The target is a HEAT repeat domain-containing protein from Chitinophagaceae, possibly a single domain of it: MKTHQELFNDLKQKSFSLKIEAIKQLEAVALSEPEIIVAHYPELFELLRSDKPKLKWGVTILISMTVQLAPETVFEQLGLLAEVADGESVIARDHYVKILAYLSAFSNYKETCIPLLLDEVLKSPLNQLPSYAETAAKAIEKEDAQQLSAIITARLPEISDWPPKTKRLEKVLKTLKIK

The starting binder is a nanobody of 126 residues: QVQLQESGGGLVMTGGSLRLSCAVSGRSFNHYFIAWFRQAPGKEREFVSGMYGIVGRTYSADSVKDRFTISRDKTKNTVYLQMNSLKPEDTAVYYCAATRGGWVGQIQLAEPYDYWGQGTQVTVSS

The two are predicted to dock like this:
Amino acid sequence: MKTHQELFNDLKQKSFSLKIEAIKQLEAVALSEPEIIVAHYPELFELLRSDKPKLKWGVTILISMTVQLAPETVFEQLGLLAEVADGESVIARDHYVKILAYLSAFSNYKETCIPLLLDEVLKSPLNQLPSYAETAAKAIEKEDAQQLSAIITARLPEISDWPPKTKRLEKVLKTLKIK
Amino acid sequence: QVQLQESGGGLVMTGGSLRLSCAVSGRSFNHYFIAWFRQAPGKEREFVSGMYGIVGRTYSADSVKDRFTISRDKTKNTVYLQMNSLKPEDTAVYYCAATRGGWVGQIQLAEPYDYWGQGTQVTVSS
């Protein structure tokens, strides 16, 4: 098995396949030793500027798994994470939403992150809408519940052909009324 | 609290261009949705274009989306409105405004905006 240093050295190589394999192995490092991932954040954030979509969403996963150790650093880089999420990768968008929801728990960041999270629900692809609505509902407080409810209600007609997704959104609406 | 100062207005011929600036001071614009509104004589204030300070997403009214571009410079804490192909109906006082809670469904309404500049006059003549 490659050492942590060997994996980060592979990220510096020109070979795309070496970089992708290193990212996959670093997911295990993010689970067991997340501080190692955070120690290399400057290199990882720079890789988000790559023109290679698989590399960008792979790095977004690593950041999402480790945000709890460096919430201020991740908050300062939200612009770059949003650019990656606005690409065609559903995986990158899913993890950007998780990062927003996590940061919304902090008083320093929630005023900025909650509007961005609600925007992600508003613009969500249809397949992801129930998941993003559920994630947002857990993250917001009472005063934002009416806004999230309005967004979900406006989008319900878009998924009326999919009863399971409709039921998930209706359940979210019920939980928002109780808040 | 945040303070907003517009500049760049003036008189321009039809088909011309202007660039408006909104200098934000007091706090980083990363915490705000920054928008341009305009008000012609006898009309209500109307949304022109806006963006989140921290992310590069922008929104523009349909009437200007092909001609006006909003942008930002994080190092100067400043938001810009590039206005091209100007028409006499663009004549108005242009205001910069900021809100902390810029939800897409409400960003075009004036009421959520807590902070406003003094406005800058744009006059488009034939």

Numbering runs sequentially along each chain and follows no antibody scheme. The site is almost entirely helical. From the binder's CDR2 loop, Y52, I54 and V55 cover a largely hydrophobic patch around target F75, L78, A82 and L116. Binder R57 forms salt bridges with target D86, D119 and E120, close to the positive R93 and K123, and binder Y59 hydrogen bonds to D119. In CDR3, R100 pairs with target E111, W103 lies against target P115, L118 and Q147, and V104 meets target D119 and L122.

All structures and outcomes here are computed predictions, and none has been tested by experiment. Each step makes substitutions in the best design so far and is compared with it.

Step 1. What happens when CDR3 receives W103Y and V104P together?

Prediction: The pair is favored by the calculation and is carried forward. Y103 keeps the tryptophan's packing against target P115, L118 and Q147, but hydrogen bonds to D144 instead of Q147. P104 adds target L118 to the valine's contacts with D119 and L122. The hydroxyl may suit the acidic partner, and proline may steady the loop, but neither substitution can be credited alone.

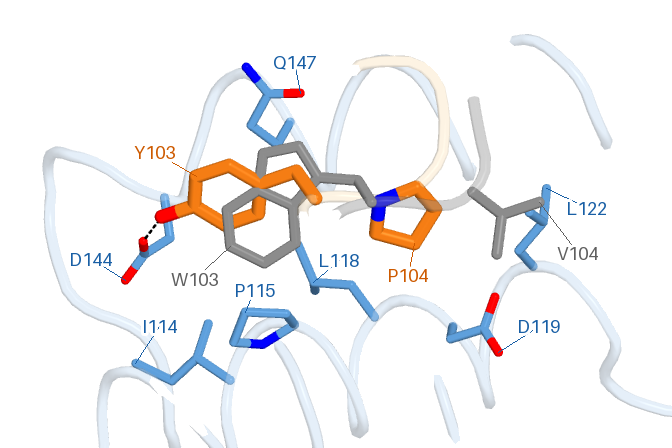
W103Y and V104P near target L118, L122, D144 and Q147, with old side chains in gray, new ones in orange and target residues in blue. Dashes in these pictures mark polar contacts in a single prediction; the discussion ignores those that don't recur across predictions.

Step 2. How does the design fare with Y103F, which removes the tyrosine's hydroxyl?

Prediction: It is a poorer predicted binder, so Y103 stays. Phenylalanine still rests on target L118 and Q147, but loses the hydrogen bond to D144 and the contact with P115. This suggests that the hydroxyl both supplies a polar interaction and helps position the ring.

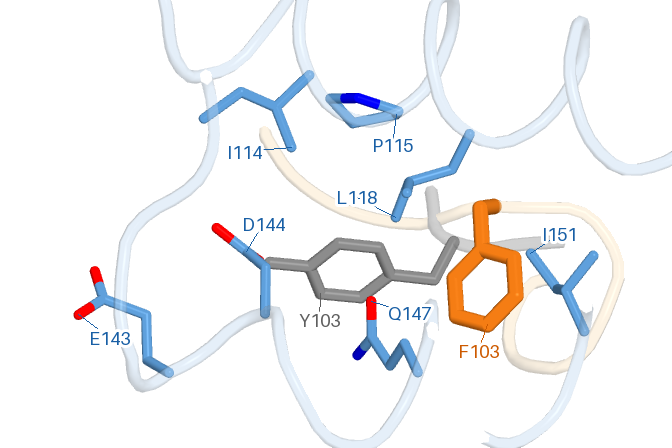
Y103F among target P115, L118, D144 and Q147.

Step 3. What is the effect of R57M in CDR2?

Prediction: It is predicted to weaken binding greatly, and R57 is retained. The arginine pairs with target D86, D119 and E120 and also lies against K123. With methionine, the binder cannot be placed reliably on the target. A long, neutral side chain probably cannot replace a positive charge in this acidic cluster.

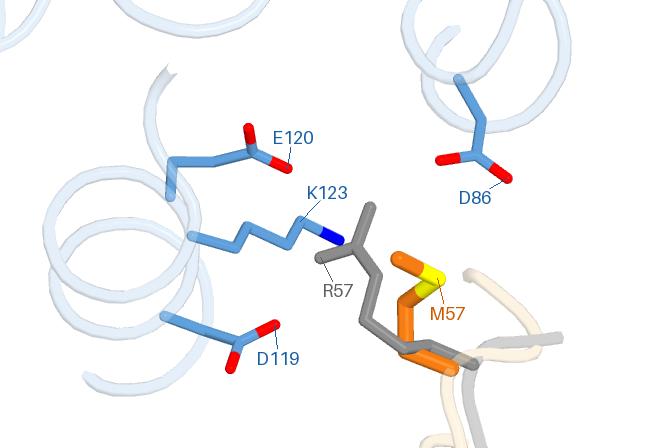
R57M with target D86, D119, E120 and K123.

Step 4. What follows from P104I, which puts a branched hydrophobic side chain in CDR3?

Prediction: The variant is predicted to bind worse, and proline remains. Isoleucine touches target D119 and L122 but, like the original valine, misses L118. Elsewhere, binder Y52 gains packing and a hydrogen bond with target D119, while R57 loses its salt bridge to that residue. Proline's shape may matter more here than hydrophobic bulk.

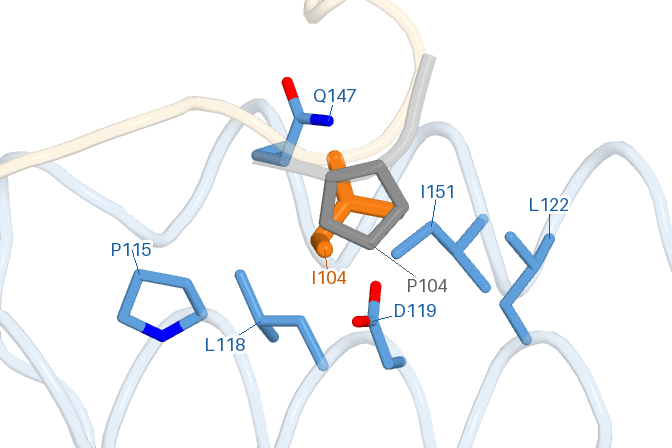
P104I beside target L118, D119 and L122.

Step 5. How do G101S and Y103M, both in CDR3, affect the design?

Prediction: They are predicted to be tolerated, with little net change, and are not adopted. G101 only grazes target E111 and P115, and serine makes no lasting contact. M103 gives up the hydrogen bond to target D144 but packs against it, along with P115, L118 and Q147. Flexible nonpolar packing may make up for the lost bond, though the paired change leaves this uncertain.

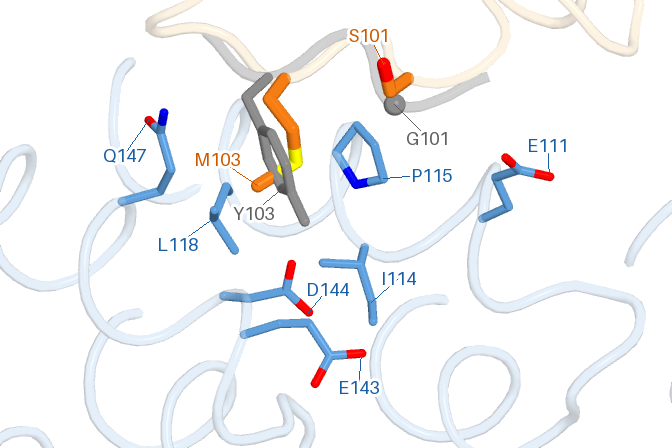
Y103M and G101S with target E111, P115, L118, D144 and Q147.

Step 6. What results from combining Y52V in CDR2 with R100N in CDR3?

Prediction: The combination is strongly disfavored by the calculation and is dropped. Beforehand, Y52 rests on target L116, and R100 packs against target E111 and forms a salt bridge with it. Afterward, no dependable binding arrangement emerges. Losing the ring, the charge or both could be responsible.

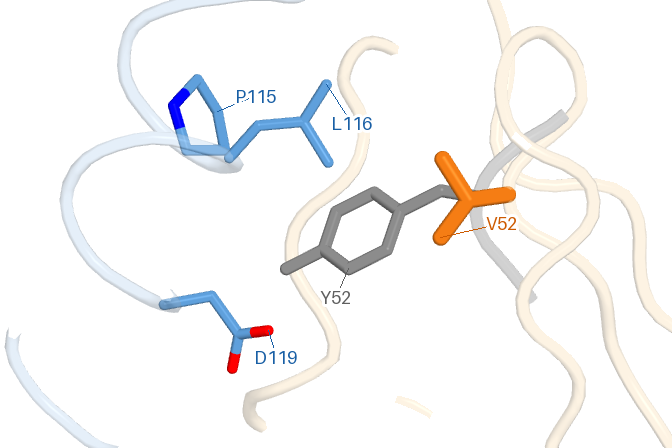
Y52V near target P115, L116 and D119.

Step 7. What does P104Q, which introduces a polar amide, do?

Prediction: This design is predicted to bind much worse, so P104 is kept. Glutamine holds on to target L122 but loses L118 and D119. Neighboring binder Y103 gains contact with target I151 and loses its hydrogen bond to D144. Proline plausibly holds the loop in a shape that serves both positions.

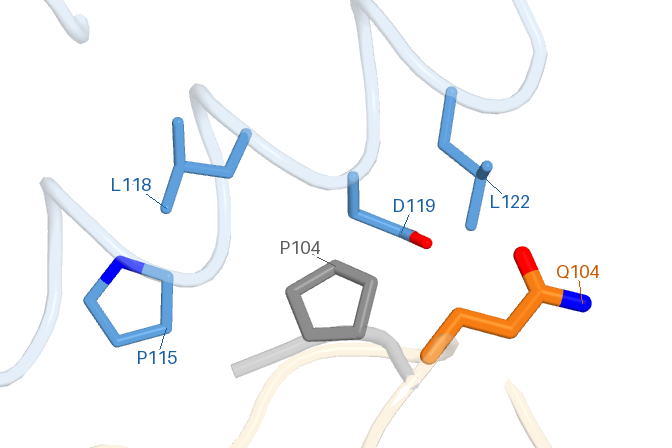
P104Q with target P115, L118, D119 and L122.

Step 8. How does G101I, which adds a branched side chain to CDR3, turn out?

Prediction: The substitution is predicted to strengthen binding and joins the best design so far. Where glycine only brushes target E111 and P115, isoleucine packs against E111, perhaps along the nonpolar stem of that side chain. Binder R100 stops packing there but keeps its salt bridge, so the two neighbors appear to share the work.

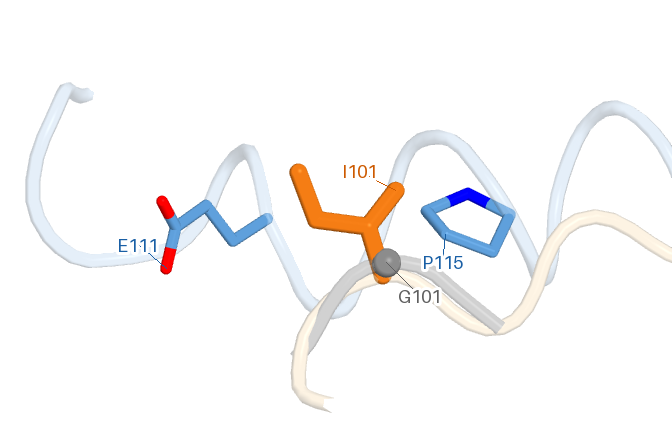
G101I beside target E111 and P115.

Step 9. What happens with Q106Y, farther along CDR3?

Prediction: It is predicted to be highly damaging and is not kept. Glutamine lies against target Q147, whereas the tyrosine variant has no reliably modelled position on the target. A large, rigid ring may fit poorly here, but there are no new contacts to confirm that.

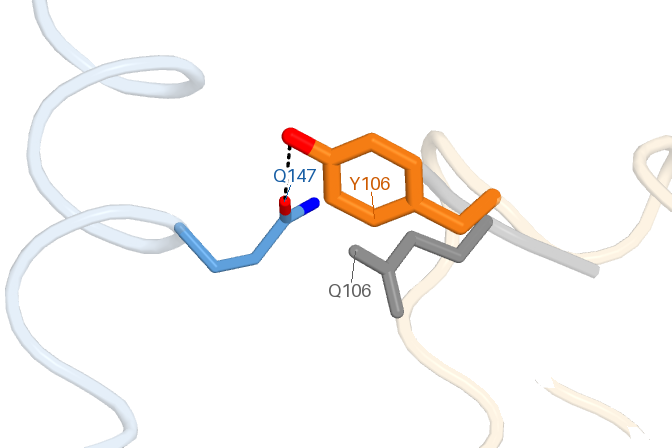
Q106Y next to target Q147.

Step 10. How does the design respond to Y52N in CDR2 with I101G in CDR3?

Prediction: It becomes a far poorer predicted binder, so Y52 and I101 both stay. The side chains that meet target L116 and E111 are replaced, and the complex is no longer modelled with confidence. Earlier designs dock with glycine at 101, which points to Y52N as the likelier main cause, although this step does not isolate it.

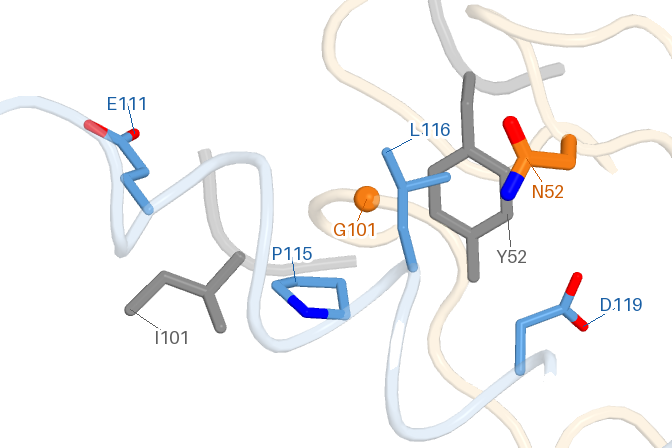
Y52N and I101G with target E111, P115, L116 and D119.

Step 11. What comes of Y32L in CDR1 together with G105Y and Q106L in CDR3?

Prediction: The set is predicted to be advantageous, and all three substitutions are carried forward. Glycine at 105 has no stable contact, but tyrosine reaches target L122, A150 and I151. L106 lies against target Q147 as the glutamine did, and position 32 has no consistent contact before or after. Covering the additional hydrophobic surface is a plausible source of the gain, though G105Y is not tested alone.

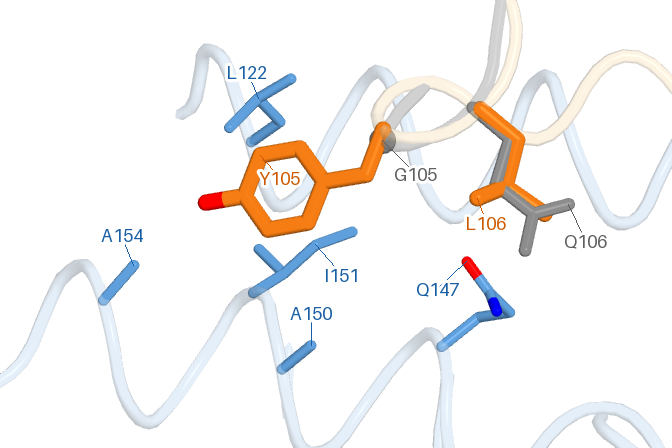
G105Y and Q106L near target L122, Q147, A150 and I151.

Step 12. What is the outcome of R57Q with Y59K, which moves a positive charge along CDR2?

Prediction: Binding is predicted to weaken sharply, and the pair is discarded. Q57 hydrogen bonds to target K123 but lacks the arginine's salt bridges to D86, D119 and E120. K59 replaces the tyrosine's hydrogen bond to target D119 with a salt bridge. In line with R57M, a charge that reaches only D119 seems a poor substitute for one spanning the acidic cluster.

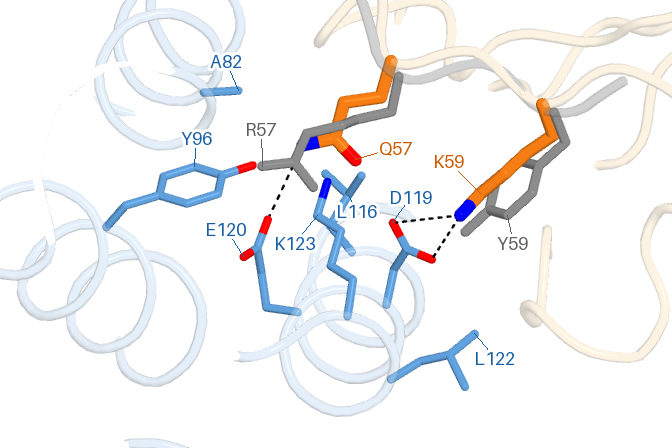
R57Q and Y59K with target D119, E120 and K123.

Step 13. How do G102D and G105's replacement changing to threonine, Y105T, play out in CDR3?

Prediction: The calculation strongly disfavors them, so G102 and Y105 remain. T105 touches target I151 and hydrogen bonds to Q147, but loses L122 and A150. D102, like glycine, only skims target P115. Elsewhere, binder I54, T58 and I101 gain contacts with target T112, K123 and P115 respectively, while binder H31 leaves target F75. The cost could come from reduced hydrophobic cover, or from putting an acidic residue in place of a flexible glycine.

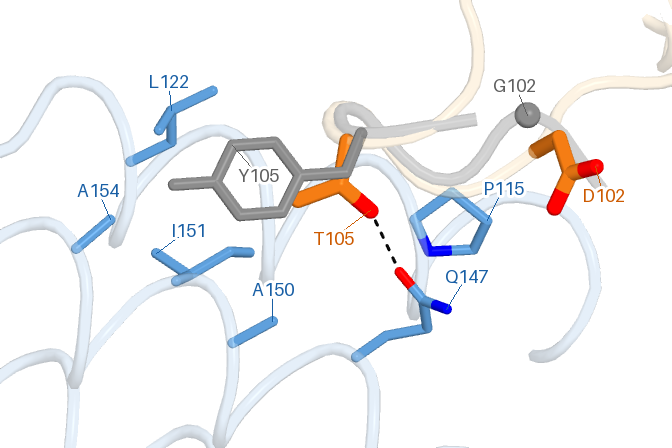
Y105T and G102D among target P115, L122, Q147, A150 and I151.

Step 14. What does Y52L, an aromatic-to-aliphatic change in CDR2, do by itself?

Prediction: It is predicted to be severely damaging, and Y52 is retained. Tyrosine sits against target L116, but with leucine the binder finds no convincing placement. Hydrophobic character alone appears insufficient. Together with the valine and asparagine variants, this suggests a need for tyrosine's size, ring or hydroxyl.

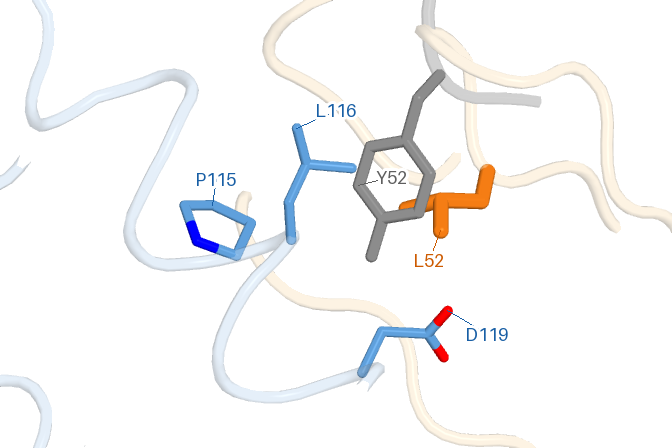
Y52L beside target P115, L116 and D119.

Step 15. What happens when Y103K brings a positive charge near target D144?

Prediction: The variant is predicted to bind far worse, so tyrosine stays. Y103 packs against target L118, D144 and Q147 and hydrogen bonds to D144, while the lysine variant yields no trustworthy complex. Lysine could in principle pair with the aspartate, but its charge may be ill suited to the nonpolar surface around L118.

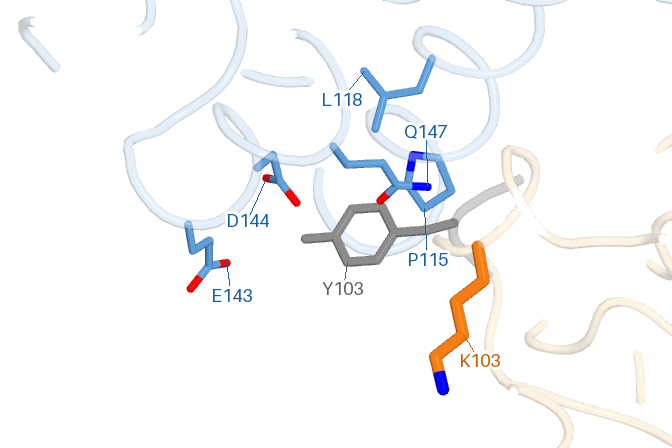
Y103K with target P115, L118, E143, D144 and Q147.

Step 16. What is the combined effect of I101W, Y103L and L106H in CDR3?

Prediction: The result is a much poorer predicted binder and is set aside. W101 leaves target E111 and only grazes E143 and D144. L103 meets target P115 and Q147 but loses L118 and D144, and H106 hydrogen bonds to Q147 in place of leucine's packing. Binder Y105 also loses target L122. New contacts from binder R27 to target E111, and from binder H31 and I54 to target T112, apparently do not compensate. The binder may have shifted, but no single substitution can be blamed.

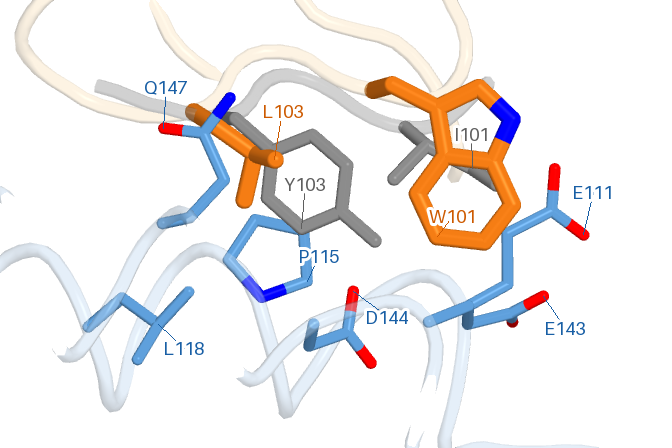
Y103L and I101W near target E111, P115, L118, D144 and Q147.

The best design overall comes from step 11 and is predicted to bind far better than the start, with a confidently modelled interface. It carries Y32L, G101I, W103Y, V104P, G105Y and Q106L: QVQLQESGGGLVMTGGSLRLSCAVSGRSFNHLFIAWFRQAPGKEREFVSGMYGIVGRTYSADSVKDRFTISRDKTKNTVYLQMNSLKPEDTAVYYCAATRIGYPYLIQLAEPYDYWGQGTQVTVSS

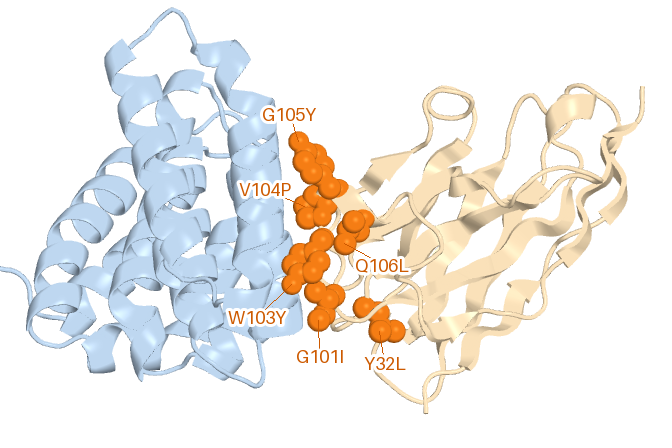
The whole final complex, with the target in pale blue, the binder in pale orange and side chains that differ from the start as orange spheres.

For this target, the predictions favor a CDR2 with arginine at 57, facing target D86, D119 and E120, and tyrosine at 52, against target L116. Binder H31, I54 and V55 cover the patch around target F75 and L78, and Y59 hydrogen bonds to D119, though none of these four is tested alone.

In CDR3, they favor isoleucine at 101 beside R100, both engaging target E111. Position 103 suits a tyrosine that packs against target L118 and Q147 while bonding to D144, with methionine a possible alternative. Proline is preferred at 104, over target L118 and D119. Tyrosine at 105, covering target L122, A150 and I151, is favored as part of a set with leucines at 106 and 32.

The predictions argue against neutralizing position 57, shrinking 52, placing phenylalanine or lysine at 103, replacing P104 with isoleucine or glutamine, and putting tyrosine at 106. They also suggest that new polar contacts elsewhere are a poor trade for the salt bridges of R57 or for CDR3's packing across target L118 and L122.